User: The target is a bacterial acyl-coenzyme A thioesterase, THEM4: MTIREKIGPDPDYGHEQCLFCGARNPWSLNLAFRADDTGAVNAEFRPHSKLQGYAGLLHGGVISALLDAAMTHCLFHRGVRAVTGDLRVRFVRPISCGAPLRLRAWALSSGPRVYRVKAEISNEEQVLAWGEGKFLRRRD

The starting nanobody is: EVQLVESGGGLVQAGGSLGLSCSASGLDFDFYIIGWYRQAPGKQREFVARILSVGSIRYADTVKGRFTISRDNAKNTVYLQMNSLKPEDTAVYYCSSNFNPRDQYWGQGTLVTVSS

Structure prediction before any mutation:
Amino acid sequence: MTIREKIGPDPDYGHEQCLFCGARNPWSLNLAFRADDTGAVNAEFRPHSKLQGYAGLLHGGVISALLDAAMTHCLFHRGVRAVTGDLRVRFVRPISCGAPLRLRAWALSSGPRVYRVKAEISNEEQVLAWGEGKFLRRRD
Amino acid sequence: EVQLVESGGGLVQAGGSLGLSCSASGLDFDFYIIGWYRQAPGKQREFVARILSVGSIRYADTVKGRFTISRDNAKNTVYLQMNSLKPEDTAVYYCSSNFNPRDQYWGQGTLVTVSS
């Protein structure tokens, strides 16, 4: 009998009601980020039409929030609770609602107070948007 | 100047047990992912197990149930307890550490030989 080890964020990070990953939020997009062996976290996501900005296109604000969620989960999987201090987003290609997407994030640097993290949204062929954030460690 | 130093390798009979240690220095031990890979002669290096600071653990299917990875944060050390060893477990075992997908570090390796 083989038992596979579960991978996931620490539930004590207070995201139960999160719009993006909260299991207790009925509006949640229910993103499930999983850490791989290289230090990145990944999630799959297919945006529904209620997330559009221009007709049929994923809203740029939602794209930005998805990137932020991925970067935050990268830190959660490393045991770091942090808040976003700065977020830079590059919109490379429009993203259609309904498109199958991959969210991926990984750390660029760590420090006692500030973490730099990068994230990408991609399809099977190319990066469609990316972000880089500076995250401030909470407490102490 | 990340350094990973493995110890504990040796010769053991099939069915036996052996414990490996990986001592880490030059890194933020609590932030890095630390794990074990192995390479048998003539084969590619393969994943064995890894552990995150939050206690999340993953094993290769070939070792699940027989190997146990653990960490001691006070000693900056990760352990691999190998039980019910088989001849196909014979390999050089490498400690590895990842900061991110591009920044991976390796120890020198320790040889484990399982005789039949």
């Amino acid at each position: 009998m083989t038992i596979r080890e579960k991978i996931g964020p620490d539930p004590d990070y207070g995201h139960e009601q999160c719009l993006f990953c909260g299991a207790r939020n009925p509006w949640s997009l229910n993103l499930a980020f999983r850490a791989d062996d290289t230090g990145a976290v990944n999630a799959e996501f297919r945006p529904h039409s209620k997330l559009q900005g221009y007709a049929g296109l994923l809203h740029g604000g939602v794209i930005s929030a998805l990137l932020d969620a991925a970067m935050t989960h990268c830190l959660f999987h490393r045991g770091v609770r942090a808040v976003t201090g700065d977020l830079r987003v590059r919109f490379v290609r429009p993203i259609s609602c309904g498109a199958p997407l991959r969210l991926r994030a990984w750390a660029l640097s760590s420090g006692p107070r500030v973490y730099r993290v990068k994230a990408e949204i991609s399809n099977e062929e190319q990066v469609l948007a990316w972000g880089e954030g500076k995250f401030l460690r909470r407490r102490d | 100047e990340v350094q990973l130093v493995e110890s504990g390798g040796g010769l053991v009979q099939a069915g036996g047990s052996l414990g490996l240690s990986c001592s880490a220095s030059g890194l933020d031990f609590d932030f890095y992912i630390i794990g074990w890979y192995r390479q048998a002669p003539g084969k590619q290096r393969e994943f064995v197990a890894r552990i995150l600071s939050v206690g999340s653990i993953r094993y290769a299917d070939t070792v699940k149930g027989r190997f146990t990875i653990s960490r001691d944060n006070a000693k900056n050390t990760v352990y691999l307890q190998m039980n019910s060893l088989k001849p196909e477990d014979t390999a050089v075992y490498y400690c590895s550490s990842n900061f991110n997908p591009r920044d991976q570090y390796w120890g020198q390796g320790t040889l484990v030989t399982v005789s039949s």

Where does it sit?

Advisor: It spans the target's helical Leu75, His77 and Arg78, the stretch from Ala107 to Tyr115, and a loop carrying Asp37 and Thr38. Numbering runs sequentially along each chain, without an antibody scheme. Every structure and binding effect here is computed, not measured.

User: Take tyrosine in place of the binder's Phe31 and lysine in place of Ile57. Phe31, in CDR1, lies against target Leu75, Arg78, Val80, Ala107, Ser110 and Tyr115; Ile57 grazes target Glu5 and Lys6. Upgrade or downgrade?

Advisor: A large predicted downgrade, with no reliable placement. Tyrosine's hydroxyl may fit that enclosed spot poorly, though lysine could also be responsible.

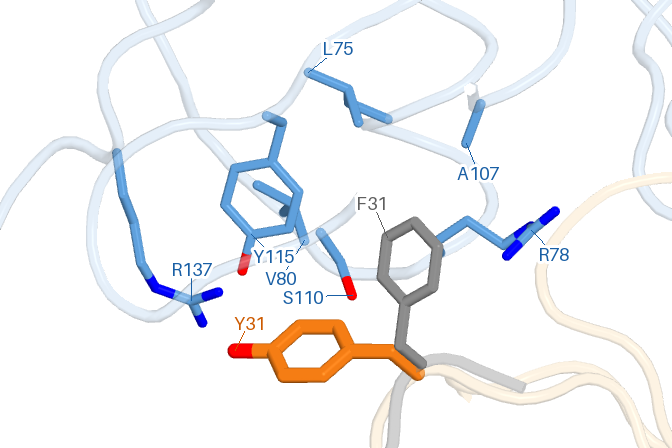
Tyrosine at 31, overlaid on the earlier pose near Leu75, Arg78 and Tyr115, with the old side chain gray, the new orange and the target blue. Throughout, dashed lines are the polar contacts of just the one model drawn; the text goes by what most predictions agree on, which may be fewer bonds.

User: Is binding impaired by asparagine in place of Ser53 and isoleucine in place of Asn98? Ser53, in CDR2, hydrogen-bonds to target Arg78's backbone; Asn98, in CDR3, touches target Thr38.

Advisor: Not at all; predicted binding is enhanced, making this the working design. Both contacts persist, though binder Lys64 stops packing against target Ile3. Isoleucine may suit threonine's methyl group, but neither substitution is tested alone.

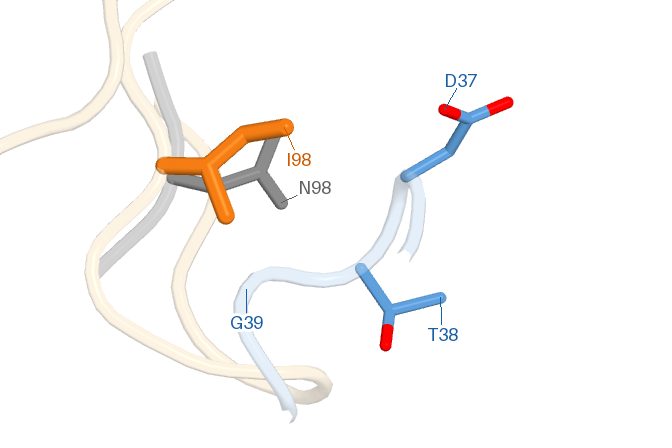
Isoleucine at 98 beside target Asp37, Thr38 and Gly39.

User: Any penalty from aspartate in place of Ile33, which rests against target Arg78, and glutamine in place of Asn53, which bonds to that residue's backbone?

Advisor: Yes, a heavy predicted penalty; the binder finds no convincing position. Aspartate may be costly to bury, or glutamine too long for the hydrogen bond.

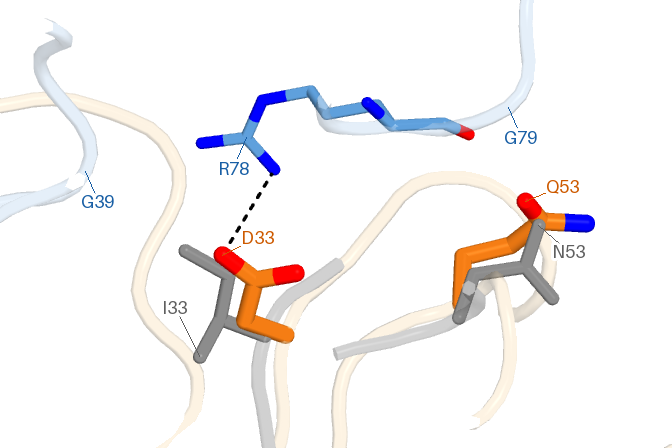
Glutamine at 53 and aspartate at 33 with target Gly39, Arg78 and Gly79.

User: I wonder whether phenylalanine in place of Leu52 and tyrosine in place of Phe99 make a weaker binder. Leu52 brushes target Ala35 and His77; Phe99 covers target residues 107–110 and makes a backbone hydrogen bond to Arg78.

Advisor: Yes, much weaker in the prediction, with no dependable pose. Both side chains grow, so crowding is plausible.

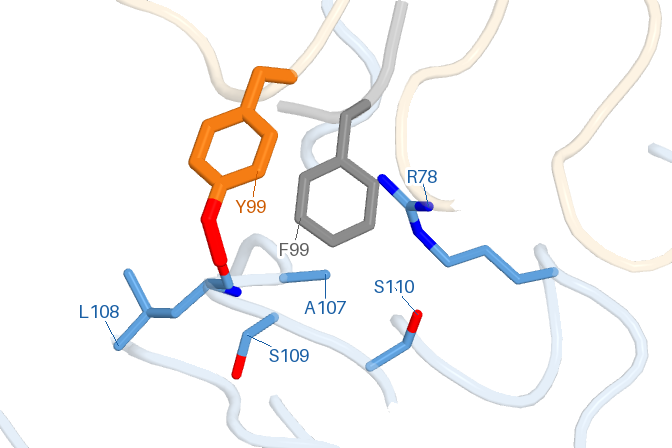
Tyrosine at 99 near target Arg78 and Ala107 through Ser110.

User: Is tyrosine in place of the enclosed Phe31, paired with phenylalanine in place of the lightly touching Leu52, an upgrade or a downgrade?

Advisor: A steep predicted downgrade, without a settled pose. Each has now appeared in two losing pairs, which casts suspicion on both but isolates neither.

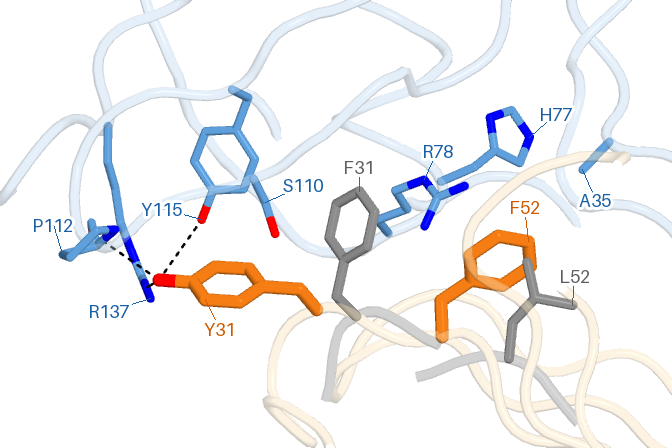
Tyrosine at 31 and phenylalanine at 52 with target His77, Arg78 and Tyr115.

User: Val54 skims the target around His77, while Phe99 covers target residues 107–110. Is binding impaired by serine in place of Val54 and arginine in place of Phe99?

Advisor: Yes, severely in the model, which cannot place the variant reliably. Both substitutions give up hydrophobic surface, and arginine may be repelled by target Arg78.

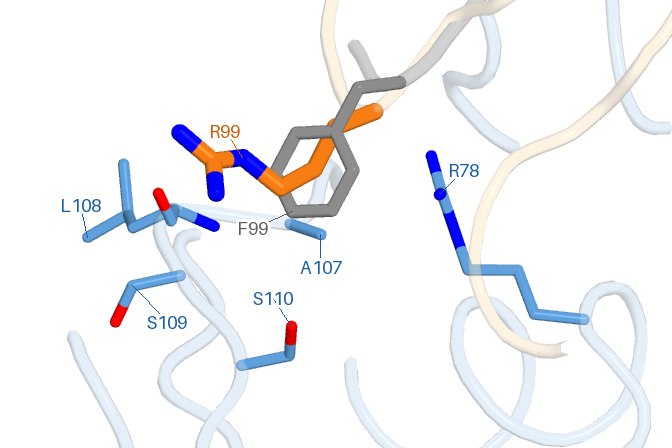
Arginine at 99 near target Arg78, Ala107 and Ser109.

User: Any penalty from methionine in place of Phe31, lysine in place of Arg58 and leucine in place of Phe99? Both rings pack around target Ala107 and Ser110; Arg58 salt-bridges target Asp37.

Advisor: Yes, a large predicted penalty, with no credible pose. Removing both rings while altering a salt bridge may be too much at once.

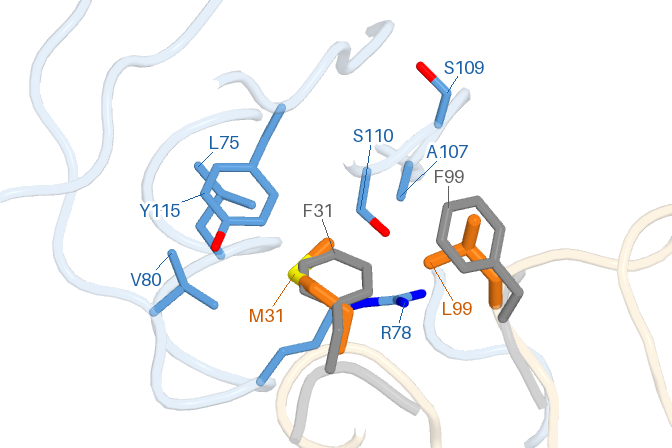
Methionine at 31 and leucine at 99 with target Leu75, Arg78 and Ser110.

User: Would glutamate in place of Asp30, valine in place of Ile33 and leucine in place of Phe99 weaken binding? Asp30 grazes target Arg78, Ile33 leans on it, and Phe99 bonds to it while covering target residues 107–110.

Advisor: Not weaker; predicted stronger, in fact, and this becomes the working design. Glu30 still grazes Arg78, and Val33 skims target residues 37–39. Leu99 keeps the backbone bond but packs only against target Ser109, while binder Pro101 loses target Trp106. Thinner contacts don't explain the gain, but position 99 evidently needs no ring.

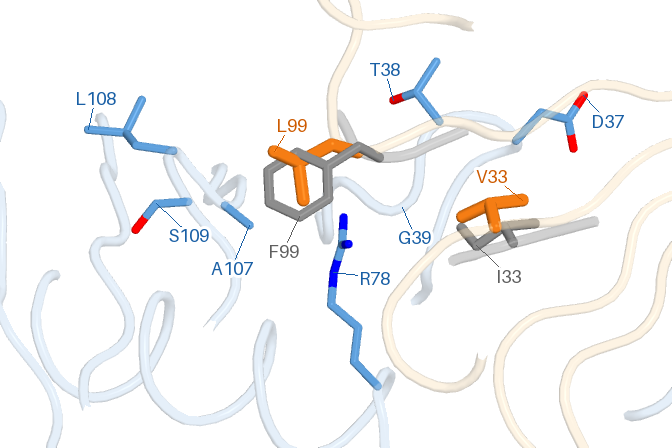
Leucine at 99 and valine at 33 with target Thr38, Arg78 and Ser109.

User: Leu52 now rests on target His77, and Leu99 on target Ser109. Valine in place of Leu52 with isoleucine in place of Leu99: upgrade or downgrade?

Advisor: A sharp predicted downgrade, leaving the pose unresolved. Both newcomers branch close to the backbone, so shape may matter as much as hydrophobicity.

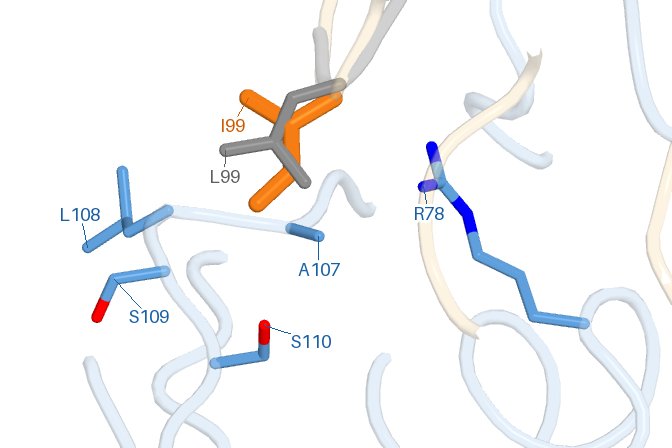
Isoleucine at 99 beside target Arg78, Ser109 and Ser110.

User: Is binding impaired by phenylalanine in place of Tyr32 and serine in place of Gly55? They only graze target Ser110 and Lys6, respectively.

Advisor: Yes, the prediction has it impaired. Phe32 packs against Ser110, but Ser55 makes no lasting contact. The binder shifts, regaining Pro101's contact with target Trp106 and losing Asn53's packing against target Arg78. That shift may be the cost.

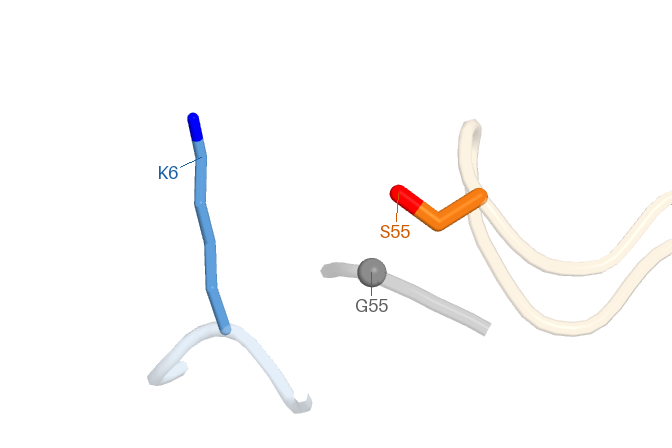
Serine at 55 with target Lys6.

User: Any penalty from asparagine in place of Asp28, which brushes target Ser110 and Tyr115, and arginine in place of Gln104, which has no steady contact?

Advisor: None; it's a predicted bonus, and the new working design. Asn28 hydrogen-bonds to Ser110's backbone, and Arg104 grazes target Thr38. Binder Tyr32 gains packing against Ser110, while Asn53 loses its packing against target Arg78. Unlike aspartate, asparagine can donate a hydrogen bond, which may contribute.

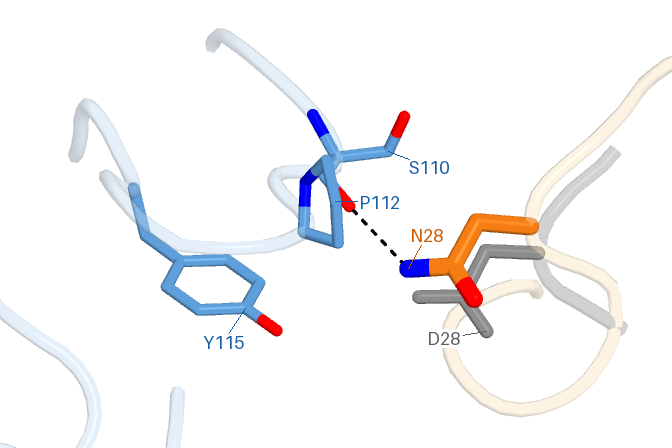
Asparagine at 28 near target Ser110, Pro112 and Tyr115.

User: Do proline in place of Phe31 and glutamate in place of Gly55 make a weaker binder? Phe31 still nestles among target Leu75, Arg78 and Tyr115; Gly55 skims target Lys6.

Advisor: Yes, far weaker as modelled, with no trustworthy placement. Proline probably fills too little space and constrains the loop, though glutamate may share the blame.

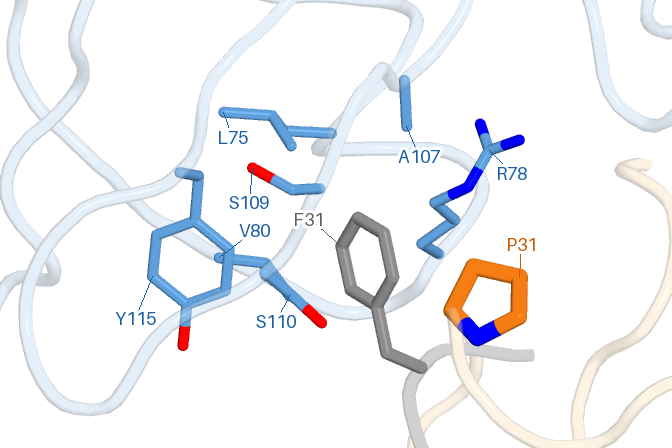
Proline at 31 with target Leu75, Arg78, Val80 and Tyr115.

User: From those same contacts, is methionine in place of Phe31 with arginine in place of Gly55 an upgrade or a downgrade?

Advisor: A predicted upgrade, and it becomes the working design. Met31 keeps target Leu75, Arg78, Ser110 and Tyr115, giving up Val80 and Ala107; Arg55 reaches target Gly8. Binder Glu30 gains a salt bridge to target Arg137, and Asn53's hydrogen bond moves to target His77's backbone, while binder Phe47 and Val54 lose packing. Flexible methionine may permit this resettling, although its earlier loss suggests the accompanying substitutions matter.

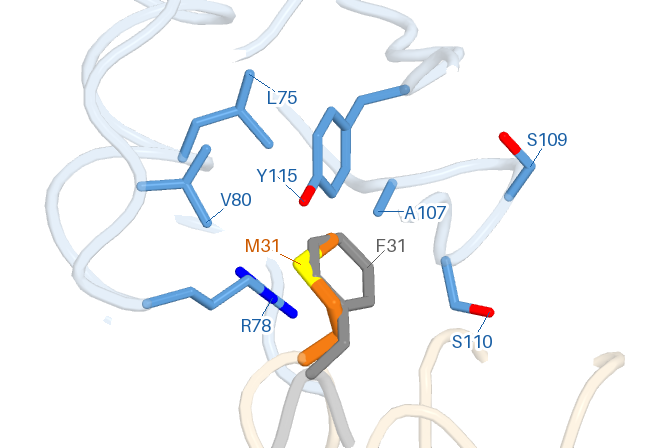
Methionine at 31 among target Leu75, Arg78, Ser110 and Tyr115.

User: Is binding impaired by methionine in place of Ile34, which has no steady contact, and aspartate in place of Ser56, which grazes target Ala35?

Advisor: Yes, predicted binding is impaired. Met34 stays out of contact, Asp56 brushes target Ala35 and His77, and binder Arg50 loses its hydrogen bond to Ala35's backbone. The added negative charge may draw Arg50 away.

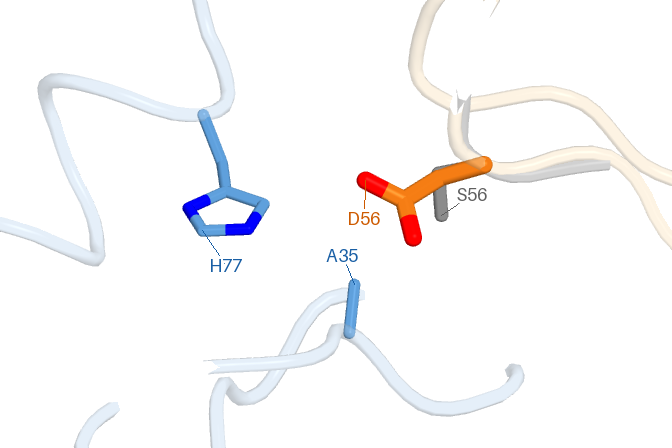
Aspartate at 56 near target Ala35 and His77.

User: Any penalty from aspartate in place of Ser56, beside target Ala35, together with threonine in place of the noncontacting Asp103?

Advisor: Yes, a large computed penalty. Asp56 grazes Ala35 and Thr103 makes no steady contact. The pose shifts, costing binder Asn28 and Arg50 their bonds to the target backbone and Leu99 its contact with target Ser109. Arg50's bond disappears in both Asp56 variants, suggesting aspartate disturbs it.

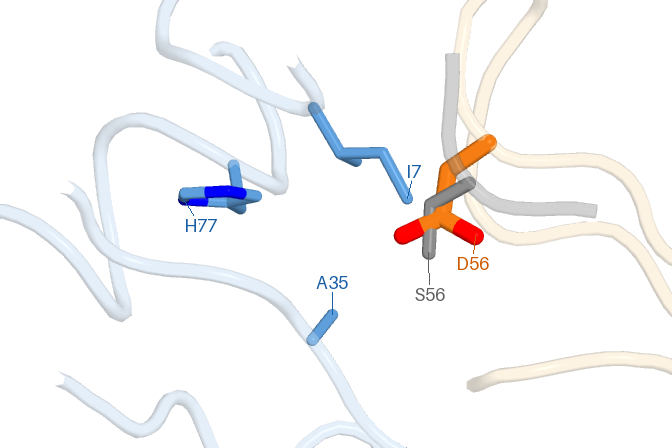
Aspartate at 56 with target Ile7, Ala35 and His77.

User: Might leucine in place of Met31 and tyrosine in place of Asn53 weaken binding? Met31 touches target Leu75, Arg78, Ser110 and Tyr115; Asn53 bonds to target His77's backbone.

Advisor: Yes, it is predicted to be much weaker. Leu31 misses Leu75, Tyr53 trades the hydrogen bond for packing against target Arg78 and Gly79, and binder Leu99 loses target Ser109 and Ser110. New hydrogen bonds elsewhere apparently don't compensate. Leucine may lack reach, or tyrosine may be too bulky.

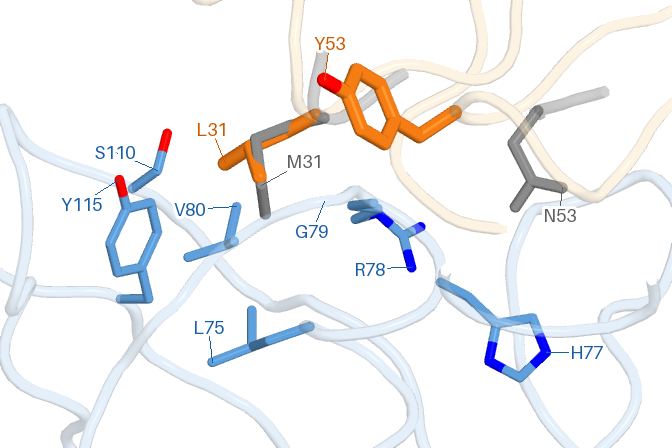
Leucine at 31 and tyrosine at 53 with target Leu75, His77 and Arg78.

User: Which design comes out best?

Advisor: The variant that introduces Met31 with Arg55. It also carries Asn28, Glu30, Val33, Asn53, Ile98, Leu99 and Arg104. Its predicted binding is far better than the start's, with moderate confidence in the interface.

Its sequence is: EVQLVESGGGLVQAGGSLGLSCSASGLNFEMYVIGWYRQAPGKQREFVARILNVRSIRYADTVKGRFTISRDNAKNTVYLQMNSLKPEDTAVYYCSSILNPRDRYWGQGTLVTVSS

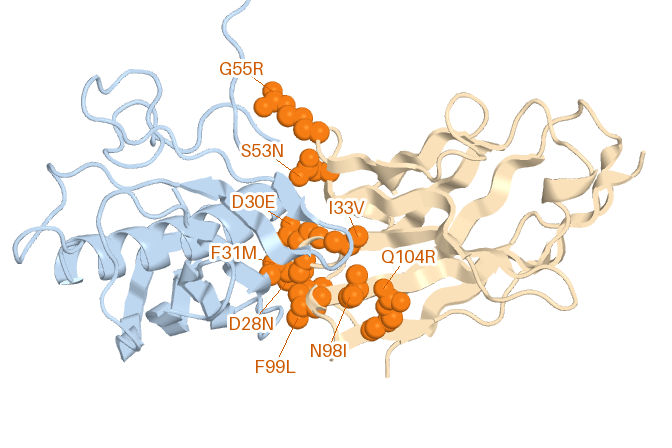
The final complex, with the target pale blue, the binder pale orange and side chains differing from the start as orange spheres.

User: What does this target want from a binder?

Advisor: The predictions favor hydrophobic side chains of the right shape: methionine or phenylalanine at 31 against target Leu75, Arg78 and Tyr115, leucine at 99 along target residues 107–110, leucine at 52 on target His77, and isoleucine at 98 on target Thr38. Around them, they favor binder Asn28 and Asn53 bonding to the target backbone, Arg50 and Arg58 pairing with target Asp37, and Glu30 pairing with target Arg137.

They disfavor variants with tyrosine or proline at 31, tyrosine, arginine or isoleucine at 99, larger residues than asparagine at 53, replacements for Leu52, or aspartate at 33 or 56. Since substitutions always come in groups, each of these preferences is an inference.